# Side-chain changes in a minibinder against UPF0225 protein SFUL_6445

The target is UPF0225 protein SFUL_6445.

Target sequence: MSRRTSRPRQPAAAPQAPRITPASPCPCGLTATYGECCGRFHSGSAAAPTCEALMRSRYAAFVVRDAAYLLRTWHPETRPPGVDFDPAMRWTGLEILATTEGSAFHTTGTVTFRAHYTDDGRPDSLHEHSRFVRHEGAWVYATAVFVD

Starting binder sequence: GREEEMREELERFKRKFFKFLERSGIKERKEIAFALSEFRRKVLDRFEKKYGLDLSKVRKEFAENPEKRIGNGDRKSIERYLDEFIEKVLKEQ

Modelled complex:
């Protein structure tokens, strides 16, 4: 319970979230700009049309530290009370490895992916299998299983 | 040595597991127990393959659902569980 109070402080002017502008490359790894890609979903101009698009947009939200987007795209039954972003951690890439279902014509879908990061300068990655469902007409993140 | 290398790698996997819990938002004790069961199996599979170990004793010792061994699903209880698991893997070296 009190482990969060003992987390490393930022001894130097640790960088905040990366400066992503609408003209920046989208952090999700697609070849569009942020404003024309995941930025549309973050601003609310559009909803993610597939579970892969939602997965990419949630990854981008972790990169830009958009807690509001993460919470509103979380299934209500699994939604945490908030999202904390570790200042020592930086997401550095995303690989989509597989998808099942998750098209505009489906109500469920899965994405298997590897997300790369550095933690206090140490490079590593998470390999996850995530499940998505439609909730009130929109794709939302439901649960995940640790792969490695 | 080999034991030190294995310990560093096991500690790395423990750190990854906590990162996974944070990003996935898993908070319920039963869901944490399921995640621990999957984590445990995957670490054992990887270490048997990488180090040529027979970890069947560890599999048997940790066969039960972790739910009863992680208290309320708090971080300290999970970490204690994982530390015990790590020490048992290292003893089979």
């Amino acid at each position: 319970m009190s482990r969060r109070t003992s987390r490393p402080r930022q001894p130097a002017a640790a960088p905040q979230a990366p400066r992503i502008t609408p003209a920046s490359p989208c952090p999700c790894g697609l070849t569009a700009t942020y404003g024309e890609c995941c930025g549309r979903f973050h601003s609310g101009s559009a909803a993610a049309p597939t579970c892969e698009a939602l997965m990419r947009s949630r990854y981008a939200a972790f990169v830009v530290r958009d807690a509001a987007y993460l919470l509103r795209t979380w299934h209500p039954e699994t939604r945490p009370p908030g999202v904390d972003f570790d200042p020592a951690m930086r997401w550095t890439g995303l690989e989509i490895l597989a998808t099942t279902e998750g098209s505009a014509f489906h109500t469920t879908g899965t994405v298997t992916f590897r997300a790369h990061y550095t933690d206090d300068g140490r490079p590593d990655s998470l390999h996850e299998h995530s499940r998505f469902v439609r909730h009130e007409g929109a794709w939302v993140y439901a649960t995940a299983v640790f792969v490695d | 040595g080999r034991e030190e290398e294995m310990r560093e790698e096991l500690e790395r996997f423990k750190r990854k597991f906590f990162k996974f819990l944070e990003r996935s938002g898993i908070k319920e004790r039963k869901e944490i127990a399921f995640a621990l069961s999957e984590f445990r199996r995957k670490v054992l599979d990887r270490f048997e393959k990488k180090y040529g170990l027979d970890l069947s004793k560890v599999r048997k010792e940790f066969a039960e659902n972790p739910e009863k061994r992680i208290g309320n699903g708090d971080r300290k209880s999970i970490e204690r569980y994982l530390d015990e698991f790590i020490e048992k893997v290292l003893k089979e070296q």

All structures are computer models, and all effects on binding are predicted from them rather than measured.

## Helix 1, the adjoining loop and helix 2

The first candidate makes Phe20Val and Arg23Val in helix 1 of the starting binder, the initial template, and the predicted verdict is strongly destabilizing for binding. In the template, Phe20 lies against target Glu128, Ala144, Val145 and Phe146. Binder Arg23 touches target Phe62, Trp91 and Leu126 and forms a salt bridge with Glu128. The candidate cannot be placed reliably on the target, and the effects of the two valines cannot be separated.

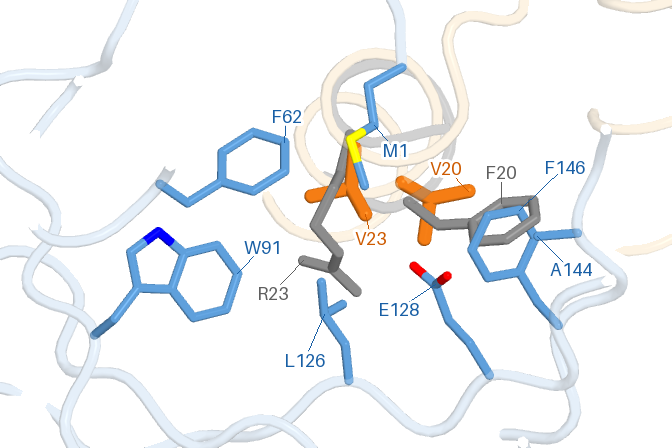
Phe20Val and Arg23Val are shown with old side chains in gray, new ones in orange and target residues, including Phe62, Trp91 and Phe146, in blue. Only one of the repeated predictions is pictured each time, with dashes for its possible hydrogen bonds; the text counts only contacts that most of the models share.

Computed against the template, Gly25Asn is strongly negative for binding. This loop glycine only grazes target Trp74 and Thr78, yet asparagine leaves no dependable binding mode. The loop may need a backbone shape that glycine adopts more easily.

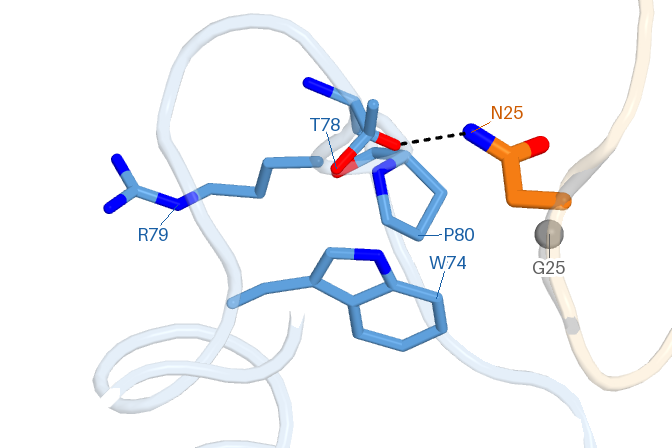
Gly25Asn is shown beside target Trp74, Thr78, Arg79 and Pro80.

Introducing Lys42Glu in helix 2 brings a large decline in predicted binding. The lysine rests on target Val147, whereas the glutamate candidate yields no credible complex. Repulsion from the target's neighboring Asp148 is a plausible cause.

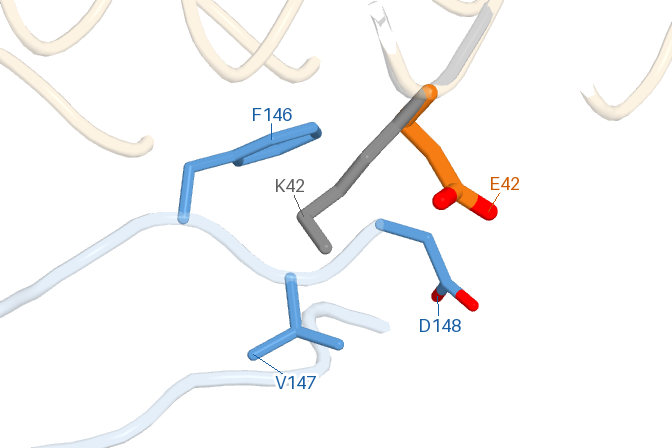
Lys42Glu is laid onto the template's pose beside target Phe146, Val147 and Asp148.

## The end of helix 1

Arg23Phe makes for a far better predicted binder and becomes the template. The ring gives up the salt bridge but still touches target Phe62, Trp91, Leu126 and Glu128, and it adds Met55 and Phe113. This largely hydrophobic pocket probably accepts a nonpolar residue more readily than a charged one, which is costly to bury.

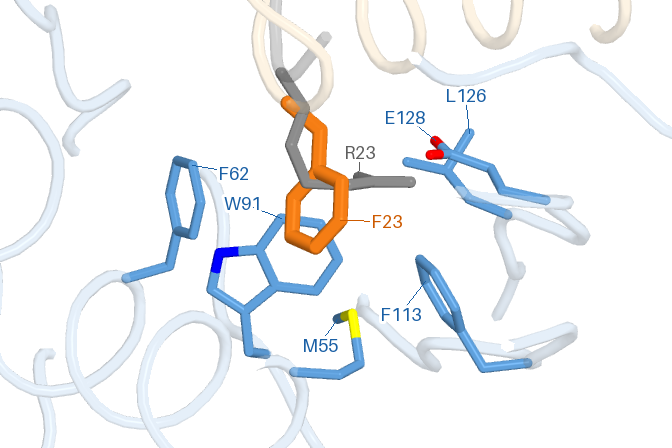
Arg23Phe is shown among target Met55, Phe62, Trp91, Phe113, Leu126 and Glu128.

Introducing Ser24Ile sharply decreases predicted affinity. Binder Ser24 hydrogen-bonds through its backbone to target Tyr141. Isoleucine loses that bond and instead presses against target Tyr141 and Ala144, suggesting that there is little room for a branched side chain.

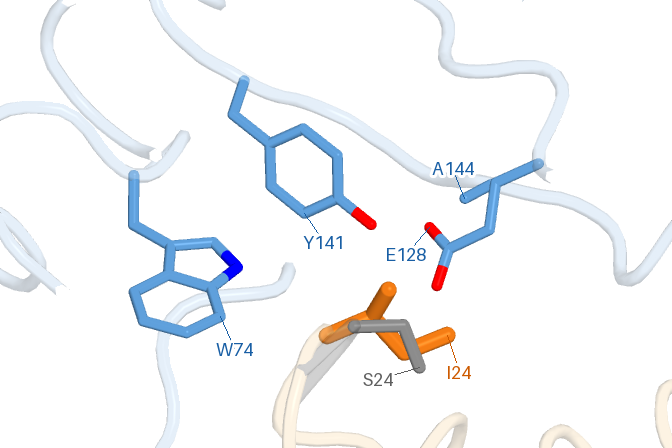
Ser24Ile is shown with target Trp74, Glu128, Tyr141 and Ala144.

## Around target Phe146

For Ala35Asn in helix 2, the predicted verdict is stabilizing, and the change is carried forward. Alanine has no lasting contact, while asparagine lies against target Phe146 and hydrogen-bonds to its backbone, which may help anchor the helix to that strand. Other contacts shift too: binder Phe17 meets target Phe146 as binder Lys16 leaves it, and binder Phe34 reaches target Val145.

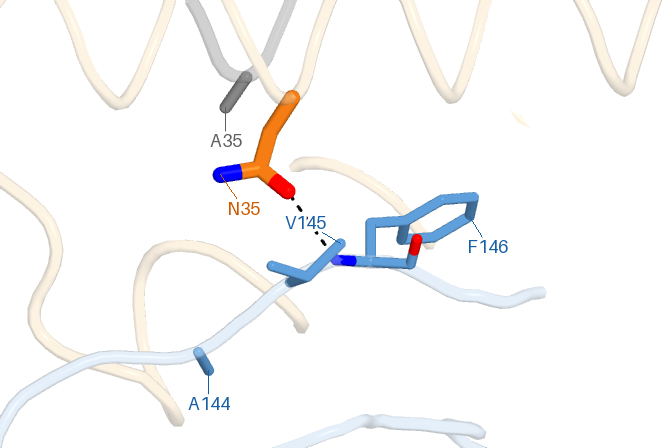
Ala35Asn is shown beside target Ala144, Val145 and Phe146.

Phe20Leu with Ser24Asn computes as strongly negative for binding. Of the phenylalanine's target partners, leucine keeps only Phe146. The asparagine hydrogen-bonds to target Glu128 and Tyr141, but these bonds do not rescue the candidate. Lost aromatic packing, crowding at binder position 24, or both could be responsible.

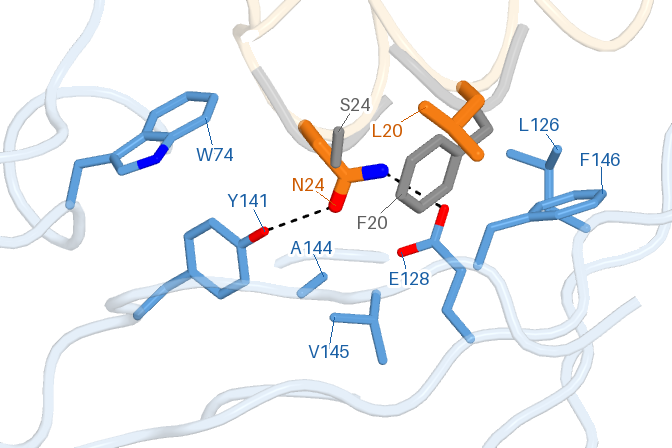
Phe20Leu and Ser24Asn are shown with target Glu128, Tyr141, Ala144 and Phe146.

## Facing the target's aspartates

Introducing Lys16Arg and Lys19Arg in helix 1 gives no clear shift in predicted binding, so the template keeps its lysines. Either residue at binder position 16 forms a salt bridge with target Asp124, and either at position 19 pairs with target Asp86 and Asp119. Binder Arg16 adds a bridge to target Asp148 without net benefit. Positive charge seems to matter more than which residue supplies it.

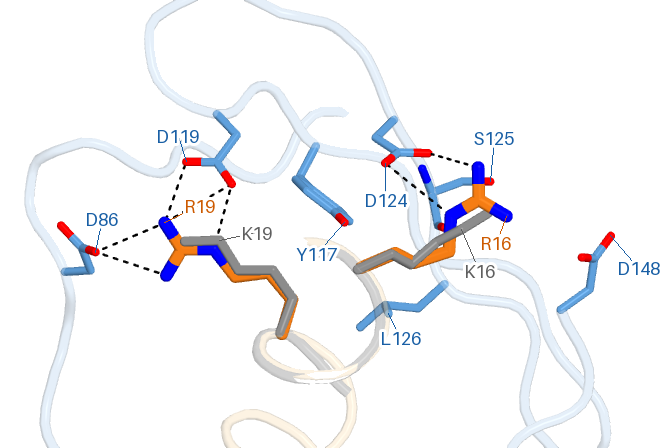
Lys16Arg and Lys19Arg are shown with target Asp86, Asp119, Asp124 and Asp148.

Arg12Glu with Phe20Val makes for a far worse predicted binder. In helix 1, Glu12 replaces a salt bridge to target Asp124 with a close approach of like charges. Binder Val20 retains target Phe146 but loses Glu128, Ala144 and Val145. Both changes are plausibly harmful, though neither is tested alone.

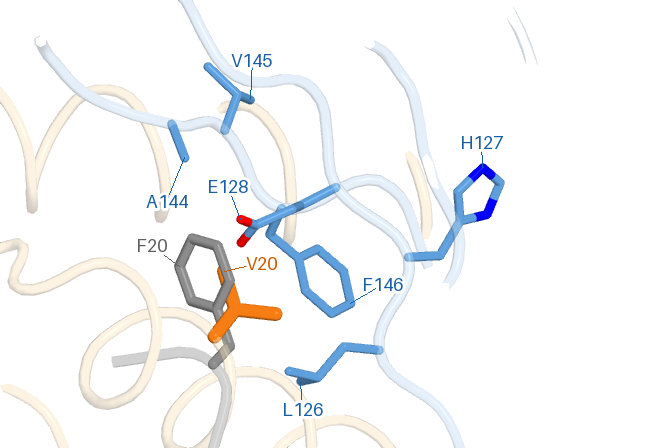
Phe20Val is shown with target Leu126, Glu128, Ala144, Val145 and Phe146.

Introducing Phe13Arg in helix 1 and Glu38Leu in helix 2 increases predicted affinity, and both enter the template. Binder Phe13 hardly reaches target Asp148, whereas arginine forms a salt bridge with it. Binder position 38 only skims target Phe146 before the change, and Val145 and Phe146 after it. The gain may come from the new bridge, from removing a negative charge near an acidic surface, or from both.

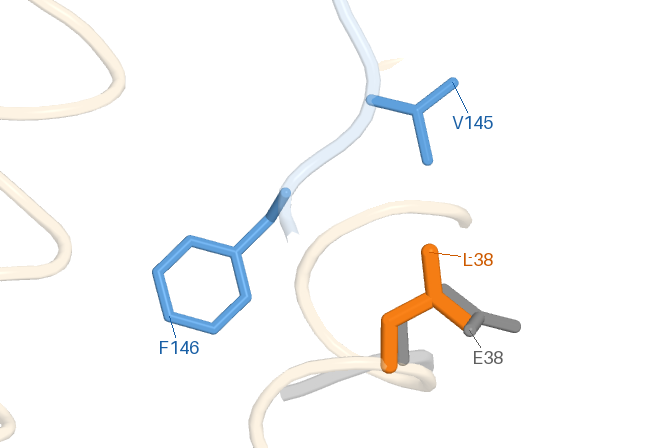
Glu38Leu is shown beside target Val145 and Phe146.

## The target's C-terminal strand and the nearby pocket

The predicted verdict on Phe17Asp in helix 1 is strongly destabilizing. Phenylalanine lies against target Phe146, but aspartate holds no stable contact, and the binder docks differently. A charge is probably poorly tolerated in this aromatic cluster.

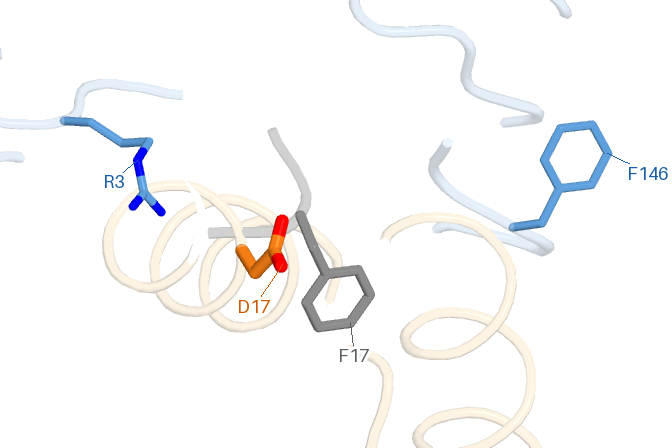
Phe17Asp is shown with target Arg3 and Phe146.

Computed against the template, Phe20His with Gly25Asn is strongly negative. Histidine keeps the phenylalanine's partners and adds hydrogen bonds to target Glu128 and the Phe146 backbone. Where glycine made only glancing contact, asparagine meets target Trp74 and Pro80 and bonds to the Thr78 backbone. These added contacts do not explain the decline, which might reflect buried polar groups or loop strain.

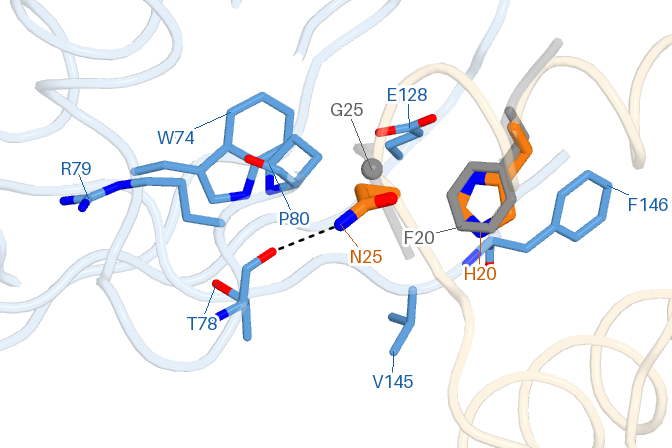
Phe20His and Gly25Asn are shown with target Trp74, Thr78, Pro80, Glu128 and Phe146.

Introducing Glu31Gln in helix 2 produces no real shift in predicted binding, and the template stays. Glutamate hydrogen-bonds to target Thr143, while glutamine only brushes it, so that bond appears to contribute little.

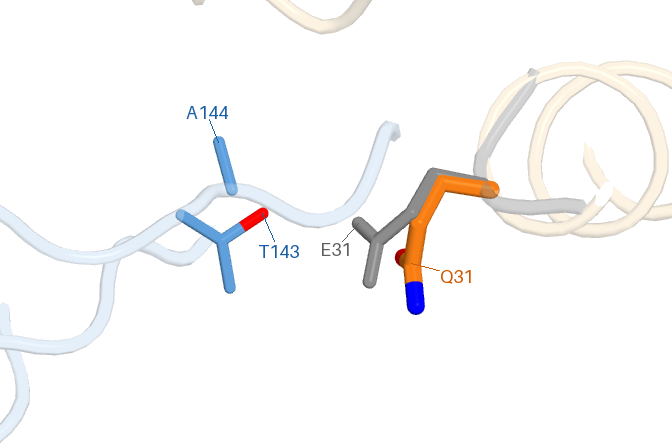
Glu31Gln is shown beside target Thr143 and Ala144.

Ser24Leu makes for a much worse predicted binder. Leucine keeps the backbone hydrogen bond to target Tyr141 and adds packing against Glu128, Tyr141 and Ala144, so its contacts offer no direct explanation. Together with the isoleucine and asparagine candidates, it suggests that bulk itself is unfavorable here.

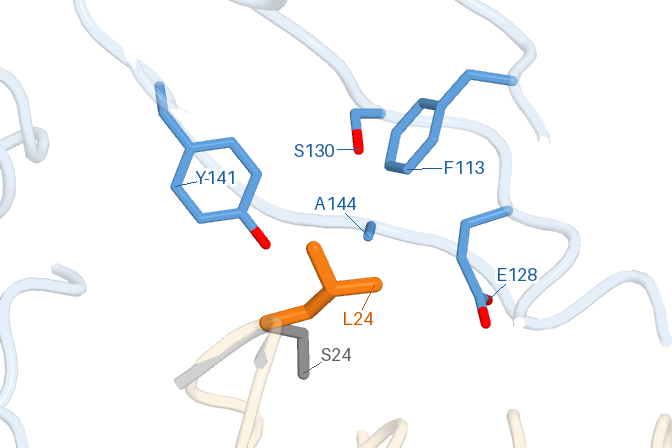
Ser24Leu is shown with target Phe113, Glu128, Ser130, Tyr141 and Ala144.

Introducing Phe34Glu in helix 2 leaves predicted affinity essentially unchanged, and it is not adopted. Glutamate loses the ring's contact with target Val145 and finds no steady replacement, implying that this packing is dispensable.

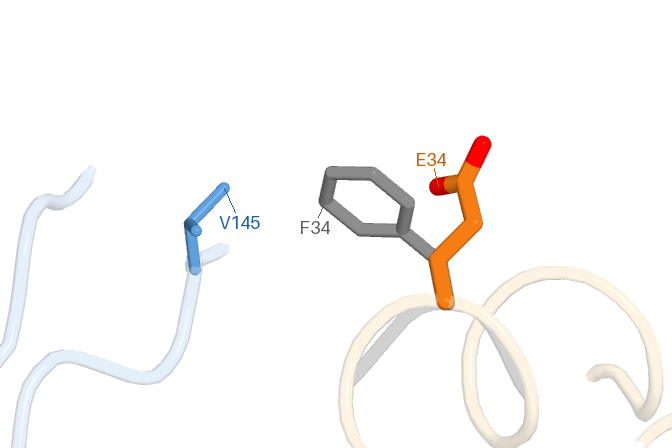
Phe34Glu is shown beside target Val145.

For Arg13Lys with Phe39Trp, the predicted verdict is neutral, and neither is kept. In helix 2, tryptophan rests on target Phe146 as phenylalanine does. Binder position 13 loses its salt bridge to target Asp148, and binder Arg12 loses its bridge to target Asp124. Either those bridges are worth little or the larger ring offsets their loss.

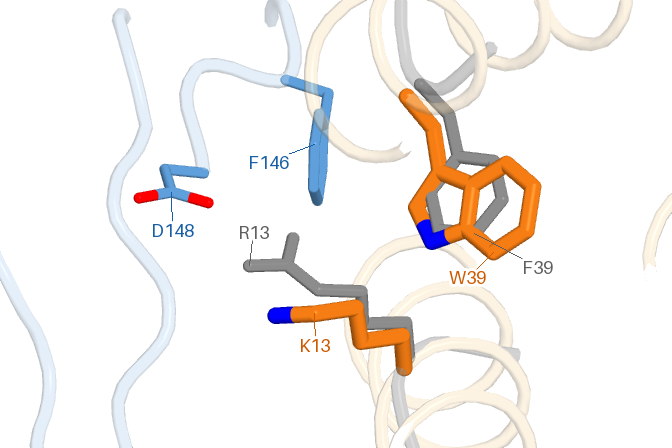
Arg13Lys and Phe39Trp are shown with target Phe146 and Asp148.

Phe23Ala computes as roughly flat for binding, and the template keeps phenylalanine. Alanine touches only target Phe62, giving up Met55, Trp91, Phe113, Leu126 and Glu128. Since losing so much packing costs so little, the earlier gain from Arg23Phe probably owes more to removing arginine than to filling the pocket.

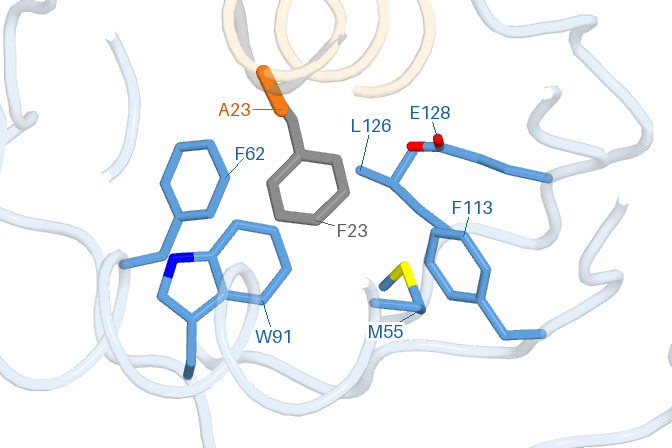
Phe23Ala is shown among target Met55, Phe62, Trp91, Phe113, Leu126 and Glu128.

## The whole interface

The highest-ranked design carries Phe13Arg, Arg23Phe, Ala35Asn and Glu38Leu. It is predicted to bind far better than the starting binder, and its interface is modelled with confidence.

Final binder sequence: GREEEMREELERRKRKFFKFLEFSGIKERKEIAFNLSLFRRKVLDRFEKKYGLDLSKVRKEFAENPEKRIGNGDRKSIERYLDEFIEKVLKEQ

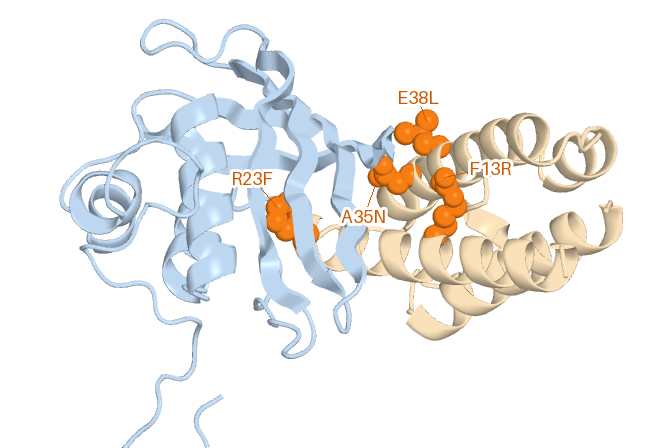
The final complex is shown with the target in pale blue, the binder in pale orange and side chains that differ from the start as orange spheres.

The predictions favor a nonpolar center on helix 1. Binder Phe17 and Phe20 lie against target Phe146, and every candidate replacing either fares far worse, although position 20 is never changed alone. Binder position 23 does well with phenylalanine or alanine, and much less well with arginine. Beside it, the models prefer a small serine at 24 and glycine at 25. On helix 2 they favor Asn35, which hydrogen-bonds to the target's backbone, while positions 31 and 34 tolerate the changes tried.

Around this center, the predictions favor basic binder residues at 12, 16, 19 and 42, facing target Asp86, Asp119, Asp124 and Asp148, along with the binder combination of Arg13 and Leu38. They argue against acidic residues at binder positions 17 and 42, and possibly 12. They also disfavor smaller or polar residues at 20, arginine at 23 and added bulk at 24 or 25, even where such changes create new contacts.